Q: The target is a STAS/SEC14 domain-containing protein from Ramlibacter.

Target sequence: MQFTVGVHHGPDFLLVVCTGPADIADQYAVVDLIARLAEMRGYRRALLDLTGAEPDLAFSDHLQVGGYIAEKLAGLDRVASVVQGKFRSGTSEKAAQKQGLRLRTFTELDEAQEWLAQP

Starting minibinder: MTIYRKVKGSYGPNRVLLNLGDAYDFIADFIEDMDLDSLDYEIIHDKDEFITILTLENGEVFTHIFEREEVDN

Structure prediction before any mutation:
Amino acid sequence: MQFTVGVHHGPDFLLVVCTGPADIADQYAVVDLIARLAEMRGYRRALLDLTGAEPDLAFSDHLQVGGYIAEKLAGLDRVASVVQGKFRSGTSEKAAQKQGLRLRTFTELDEAQEWLAQP
Amino acid sequence: MTIYRKVKGSYGPNRVLLNLGDAYDFIADFIEDMDLDSLDYEIIHDKDEFITILTLENGEVFTHIFEREEVDN
């Protein structure tokens, strides 16, 4: 079973789409990619579409990922993630928010896009 | 030791990948070295391979395939 990461450069935000099984190393690598692209291309906002992803993380791993997102993506104004409702976890969001990153998790892609478009 | 060595693709550097991050570095280097514009790309991997697919705005597609190889220490 393959893990796929798609990257789409938009005029307003960076879109990253993940599909398939993802362990913690995969998730760190995706965060590193977003940070690198934001630096290279000047993106201030990113959308991480995880509706096709199958995360297999313990509670402590969610906290670690949230902290890593906050550290690596500190330069962005907004980061949205979209997950299936059954995979939604507030832990990573809360960890990133404690470090000042505006990270929100959605279960609908349209809502995430609308939020990323707000001034 | 498991590595992934390029077996197909036009971007020249002899590159070995160990993990997803190396695949991202390969794509980033390709984009920078070729001064590419308006890029979409995918990285696909499993235990046997990494595949990177870069699509230009004009629809041109560059595919690189890296196959699993076991290397003695």

A: All structures and shifts in binding described here are computed predictions rather than experimental observations.

Q: Binder D40, in the second strand, rests against target H8 and hydrogen-bonds to the backbone of H9. What does D40H do?

A: It is predicted to destabilize the complex severely, so the starting design remains the parent sequence. The variant cannot be placed reliably on the target, leaving no new contacts to interpret. One possibility is that histidine cannot replace the small carboxylate beside target H9.

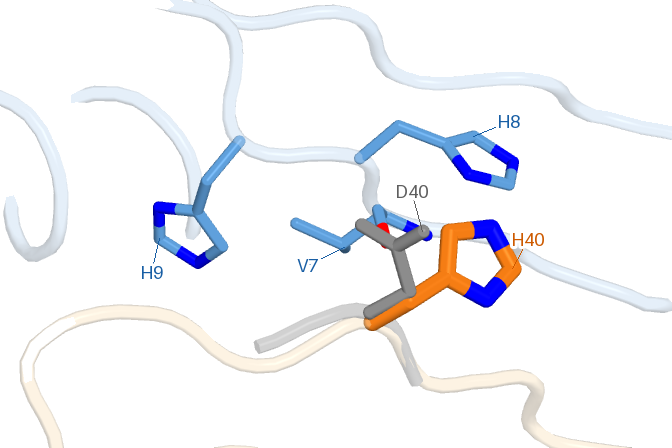
D40H is overlaid on the earlier pose near target V7, H8 and H9, with the old side chain gray, the new one orange and target residues blue. Here and below, any dashes link polar atoms that lie close in one sampled model; the description keeps to bonds found in a majority of the models.

Q: Along that strand, binder Y41 and H45 make backbone hydrogen bonds and packing contacts with target V7 and F3, respectively. How about Y41I with H45K?

A: This variant comes out ahead in the prediction and becomes the parent sequence. The binder shifts: I41 pairs with target V5, K45 has no consistent partner, and binder L39 and D40 leave target H8 and H9. In the binder's helix, L20 reaches target A25 and I31 reaches target L37. A smaller residue at 41 may let the helix settle differently, but neither change can be credited alone.

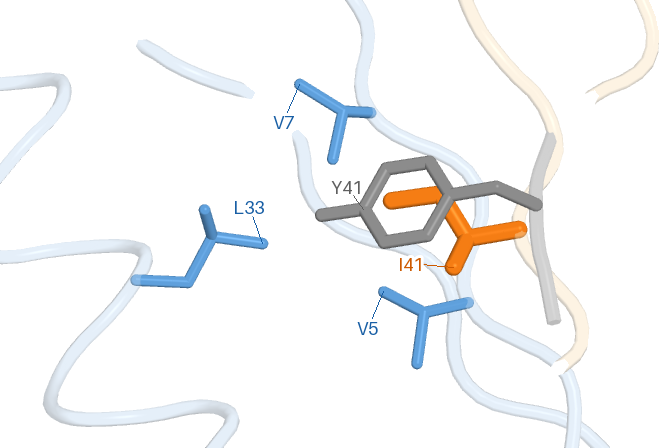
Y41I is shown with target V5, V7 and L33, the old binder overlaid on the new pose.

Q: Binder Y24, in the helix, now lies against target A29 and L33, while the binder's loop residue S38 hydrogen-bonds to target H8. What follows from Y24F and S38D?

A: The modelled interface improves greatly, and both changes are kept. The pose moves again, with F24 touching target V5, A29, V30 and L33, and D38 touching target H9. Binder I41 pairs with target V7, and binder L20 meets target F3. Shedding the hydroxyl plausibly suits the nonpolar patch around position 24, though S38D may share the credit.

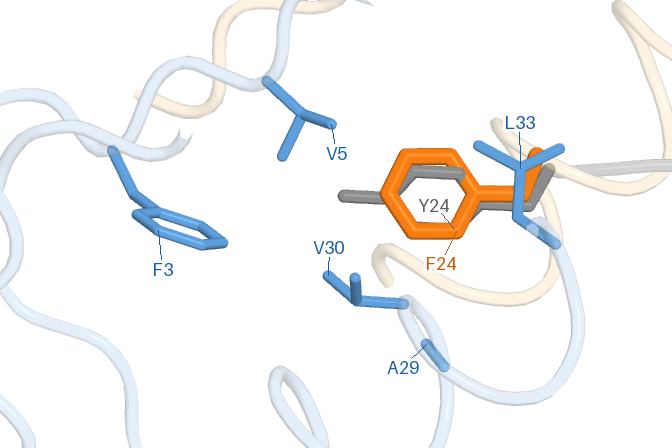
Y24F appears among target F3, V5, A29, V30 and L33.

Q: With binder F24 contacting target V5, A29, V30 and L33, what happens with F24V?

A: The variant is expected to be a stronger binder and takes over as the parent sequence. Valine touches only target A29 and L33. Binder L20 gains target A29 and binder D38 forms a salt bridge with target R41, while binder D29 and E32 lose theirs with target R36. Perhaps a compact nonpolar side chain seats the helix more comfortably than a ring, despite touching less.

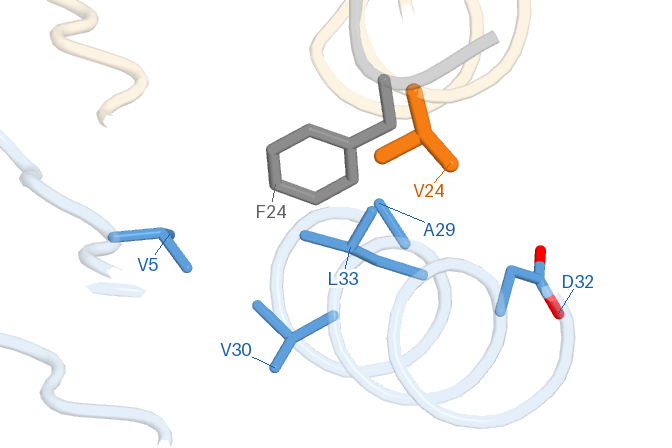
F24V is drawn with target V5, A29, V30, D32 and L33.

Q: In this parent sequence, binder K45 pairs with the backbone of target F3 and forms a salt bridge with target D26. How does K45Y fare?

A: It comes out behind in the prediction, so lysine stays. Tyrosine preserves the backbone pairing, lies against target F3 and D26, and hydrogen-bonds to D26. The added packing probably does not make up for the lost charge pair. Binder D38 also loses its salt bridge to target R41.

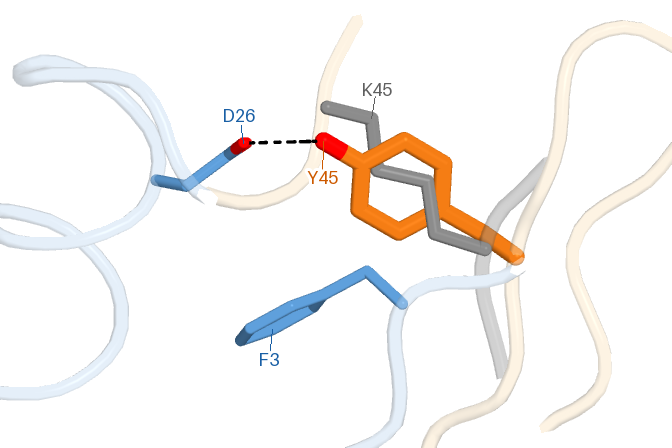
K45Y is shown beside target F3 and D26.

Q: Binder L20 sits in the helix against target F3, D26 and A29, and binder I44 in the strand touches target Q2. What about L20K with I44S?

A: The modelled interface deteriorates sharply, and neither change is kept. K20 forms a salt bridge with target D26 and touches A25, but gives up target F3 and A29. S44 makes no lasting contact. Lost nonpolar packing is a likely cause, although this pair cannot show which position matters more.

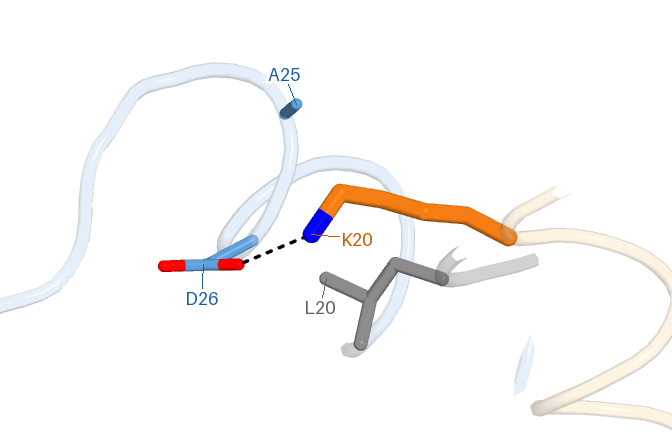
L20K is shown with target A25 and D26, the old binder overlaid on the new pose.

Q: Binder L39, in the strand, has a backbone hydrogen bond to target H9. What is the effect of L39T?

A: The prediction is essentially unchanged, and the parent sequence keeps leucine. Threonine hydrogen-bonds to target R41 instead, and binder D29 and E32 regain salt bridges to target R36. These exchanges seem to bring no net benefit.

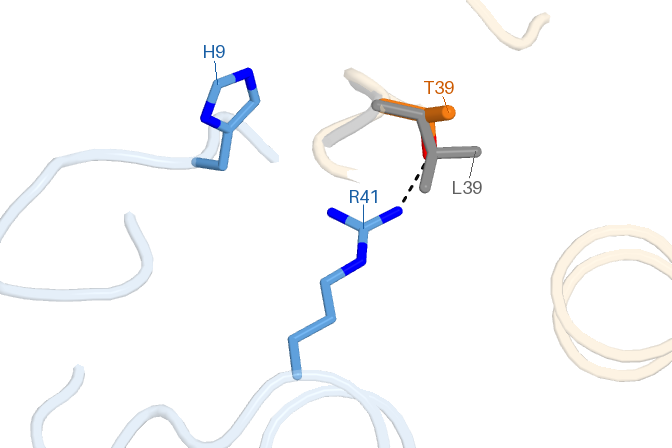
L39T appears with target H9 and R41.

Q: Binder D38 pairs its charge with target R41, as binder K45 does with target D26. What if D38G and K45Y are combined?

A: Together they are predicted to destabilize the complex, so both are set aside. Glycine only grazes target H9 and R41, and tyrosine again trades the D26 salt bridge for a hydrogen bond. Since K45Y falls behind by itself, any separate cost of D38G is unclear.

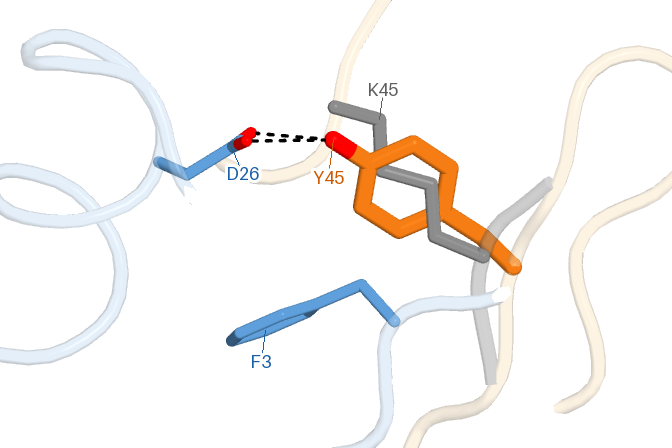
K45Y, here accompanied by D38G, is drawn with target F3 and D26.

Q: And L39Y with I44V, where the binder's leucine makes a backbone hydrogen bond to target H9 and its isoleucine touches target Q2?

A: This variant comes out about level in the prediction, leaving the parent sequence in place. Both contacts persist, and Y39 also reaches target L37. A backbone bond can survive a side-chain swap, and valine resembles a shortened isoleucine, which may explain the tolerance.

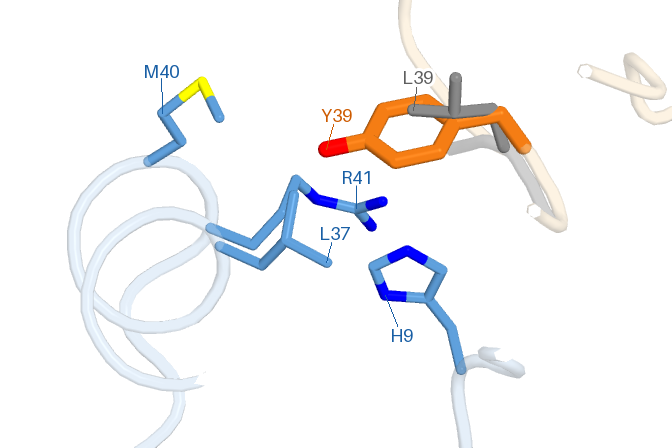
L39Y is shown near target H9, L37, M40 and R41.

Q: Binder V24 rests on target A29 and L33, and D37 in the binder's loop has a salt bridge to target R41. What do V24R and D37E do?

A: The result is expected to be a much weaker binder and is not carried forward. Arginine still touches target L33 and forms a salt bridge with target D32, but leaves A29. E37 scarcely reaches target R41, and binder I41 loses its packing with target V7. A long, charged residue probably fits poorly on the nonpolar patch, though D37E may contribute.

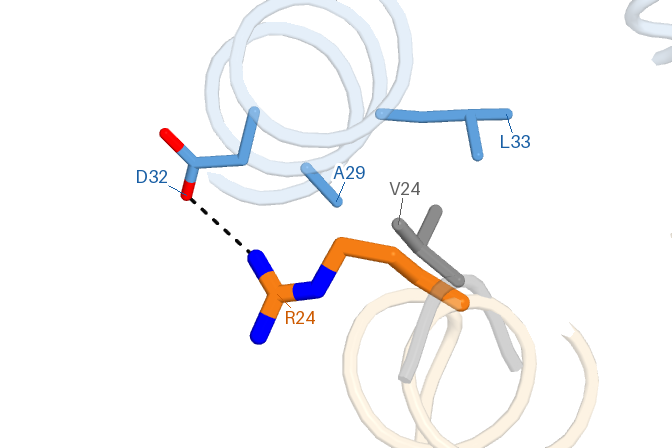
V24R appears beside target A29, D32 and L33.

Q: Binder D40 now touches target H8 and hydrogen-bonds to H9, while binder K45 engages target F3 and D26. How do D40L and K45I compare?

A: They come out behind in the prediction, and the parent sequence stands. Leucine stays against target H8 without the bonds to H9, and isoleucine retains only the backbone pairing with target F3. Each change removes a polar interaction that a hydrocarbon side chain cannot supply, so either could be responsible.

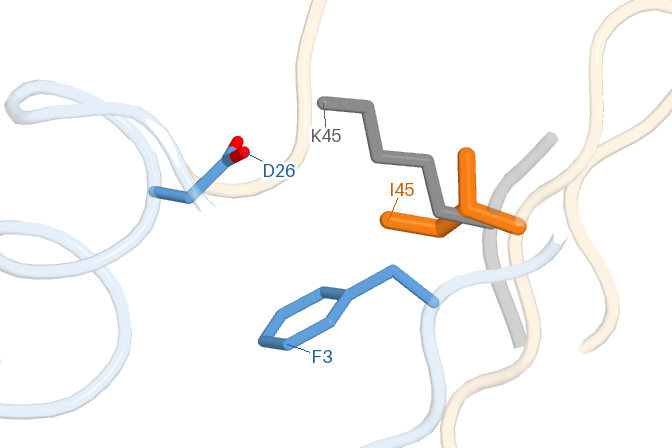
K45I is drawn with target F3 and D26.

Q: Suppose asparagine replaces both binder V24, on target A29 and L33, and binder D40, at target H8 and H9. What comes of V24N with D40N?

A: The modelled interface deteriorates, so neither is adopted. N24 touches target L33 and hydrogen-bonds to the backbone of A29. N40 keeps target H8 but loses the bonds to H9. The cost may come from putting an amide on a nonpolar surface, from removing the carboxylate at 40, or from both.

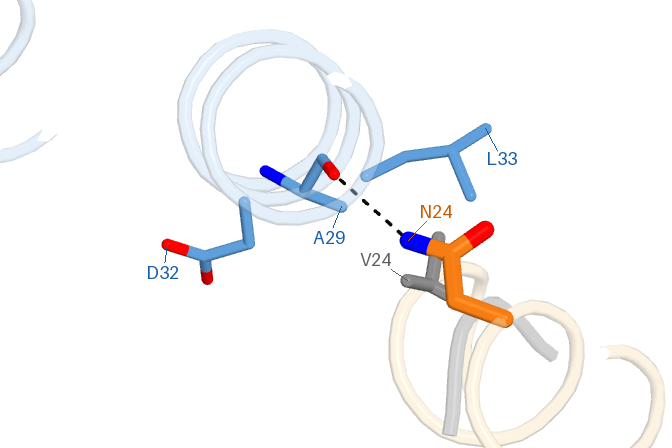
V24N is shown with target A29, D32 and L33.

Q: Binder D46, farther along the strand, lies against target Q2. What does D46S do?

A: Predicted binding stays about the same, and aspartate is retained. Serine only brushes target M1 and Q2, which suggests that this peripheral contact contributes little.

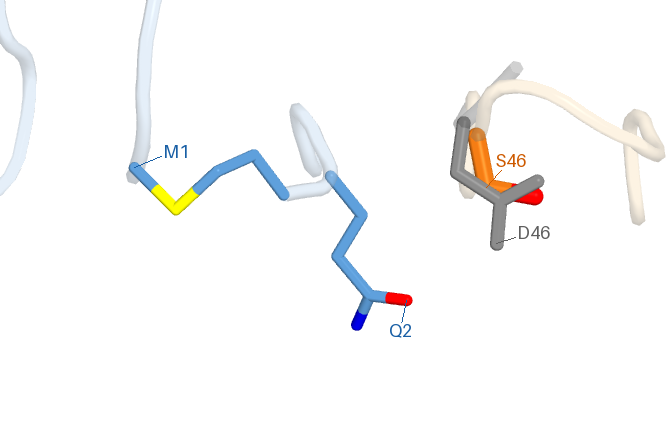
D46S appears next to target M1 and Q2.

Q: What about L20K alone, replacing the binder leucine that contacts target F3, D26 and A29?

A: It is predicted to destabilize the complex greatly, so leucine stays. Lysine again touches target A25 and pairs with D26. The pose shifts, and binder I31, D38 and L39 lose their respective interactions with target M40, R41 and H9. L20K thus needs no help from I44S to cause a large setback, probably because the salt bridge cannot replace leucine's nonpolar fit.

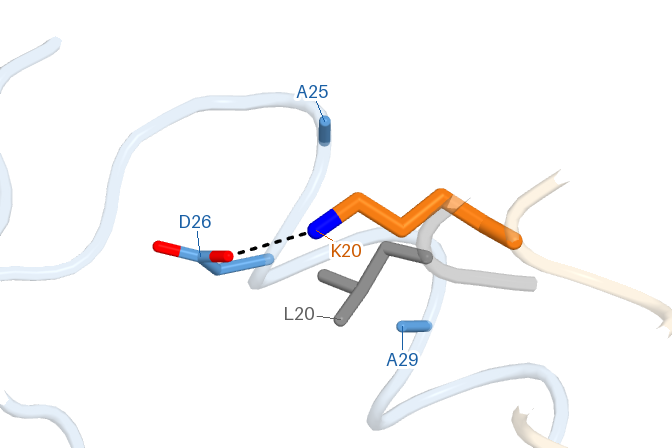
L20K is drawn near target A25, D26 and A29, with the old binder overlaid on the new pose.

Q: Binder I41 pairs with the backbone of target V7 and nestles against V7 and L37. What happens when I41M joins L20N, at the leucine touching target F3, D26 and A29?

A: A far weaker binder is expected, and the parent sequence is unchanged. Methionine keeps isoleucine's partners. Asparagine hydrogen-bonds to the backbone of target A25 and touches A29, but loses F3 and D26, while binder V24 slips off target A29. This points toward position 20, in line with L20K, although a cost from I41M cannot be excluded.

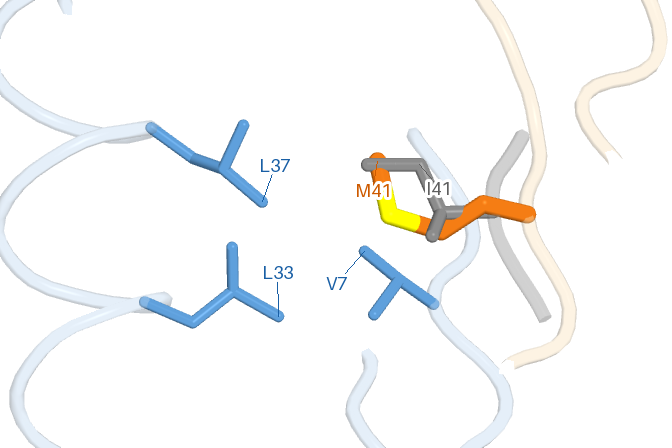
I41M is shown among target V7, L33 and L37.

Q: Binder D37 forms a salt bridge from the loop to target R41. How does D37T do?

A: The modelled interface is about as good as before, and the change is not taken up. Threonine hardly contacts target R41, and binder D38 also loses its salt bridge, while binder L36 gains a backbone hydrogen bond to R41. That arginine seems able to accept different partners.

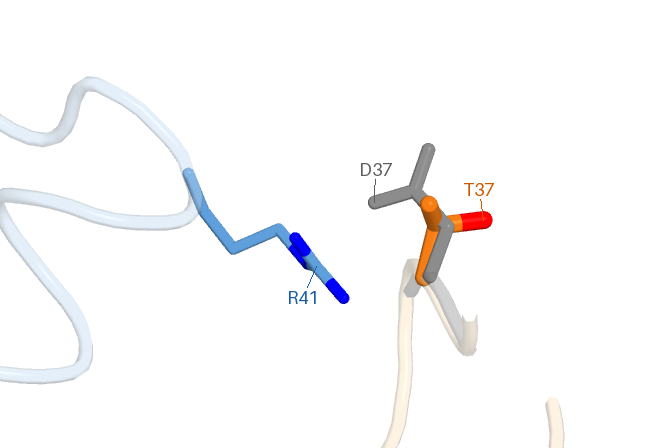
D37T appears beside target R41.

Q: Which sequence is best overall?

A: The parent sequence carrying Y24V, S38D, Y41I and H45K relative to the start. It comes out far ahead of the starting design in the prediction, with a confidently modelled interface.

Its sequence is: MTIYRKVKGSYGPNRVLLNLGDAVDFIADFIEDMDLDDLDIEIIKDKDEFITILTLENGEVFTHIFEREEVDN

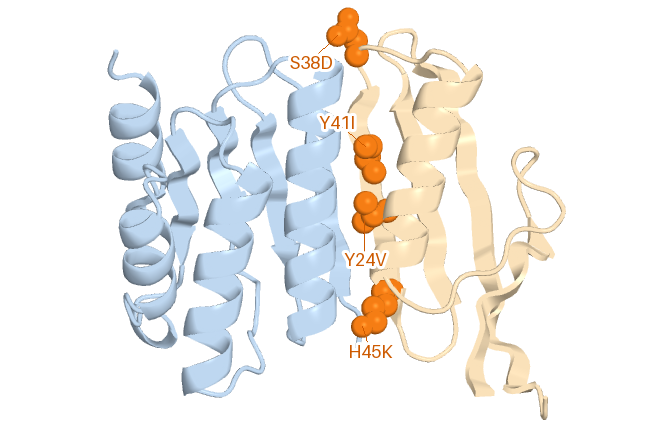
The whole complex shows the target in pale blue and the binder in pale orange, with side chains that differ from the start as orange spheres.

Q: What does this target want from a binder?

A: The predictions favor a strand whose backbone pairs with the target's, with binder positions 41, 43 and 45 opposite target V7, V5 and F3, alongside a helix covering nonpolar surface. On that helix, they favor leucine at 20 against target F3 and A29, and a compact nonpolar residue at 24 against target A29 and L33, where valine beats phenylalanine. Binder I41 and I31 add packing on target L37 and M40, though their individual contributions are not isolated.

Around this core, the preferred polar residues are aspartate at binder 40, bonding to target H9, and lysine at binder 45, pairing with target D26. Binder D37 and D38 meet target R41, but those salt bridges appear replaceable, and binder positions 39, 44 and 46 tolerate some variation.

The predictions argue against charged or polar side chains at binder 20 and probably 24, and against giving up D40 or K45, although several of those changes are seen only in pairs. On this surface, a new salt bridge or hydrogen bond does not appear to repay the loss of well-fitted nonpolar packing.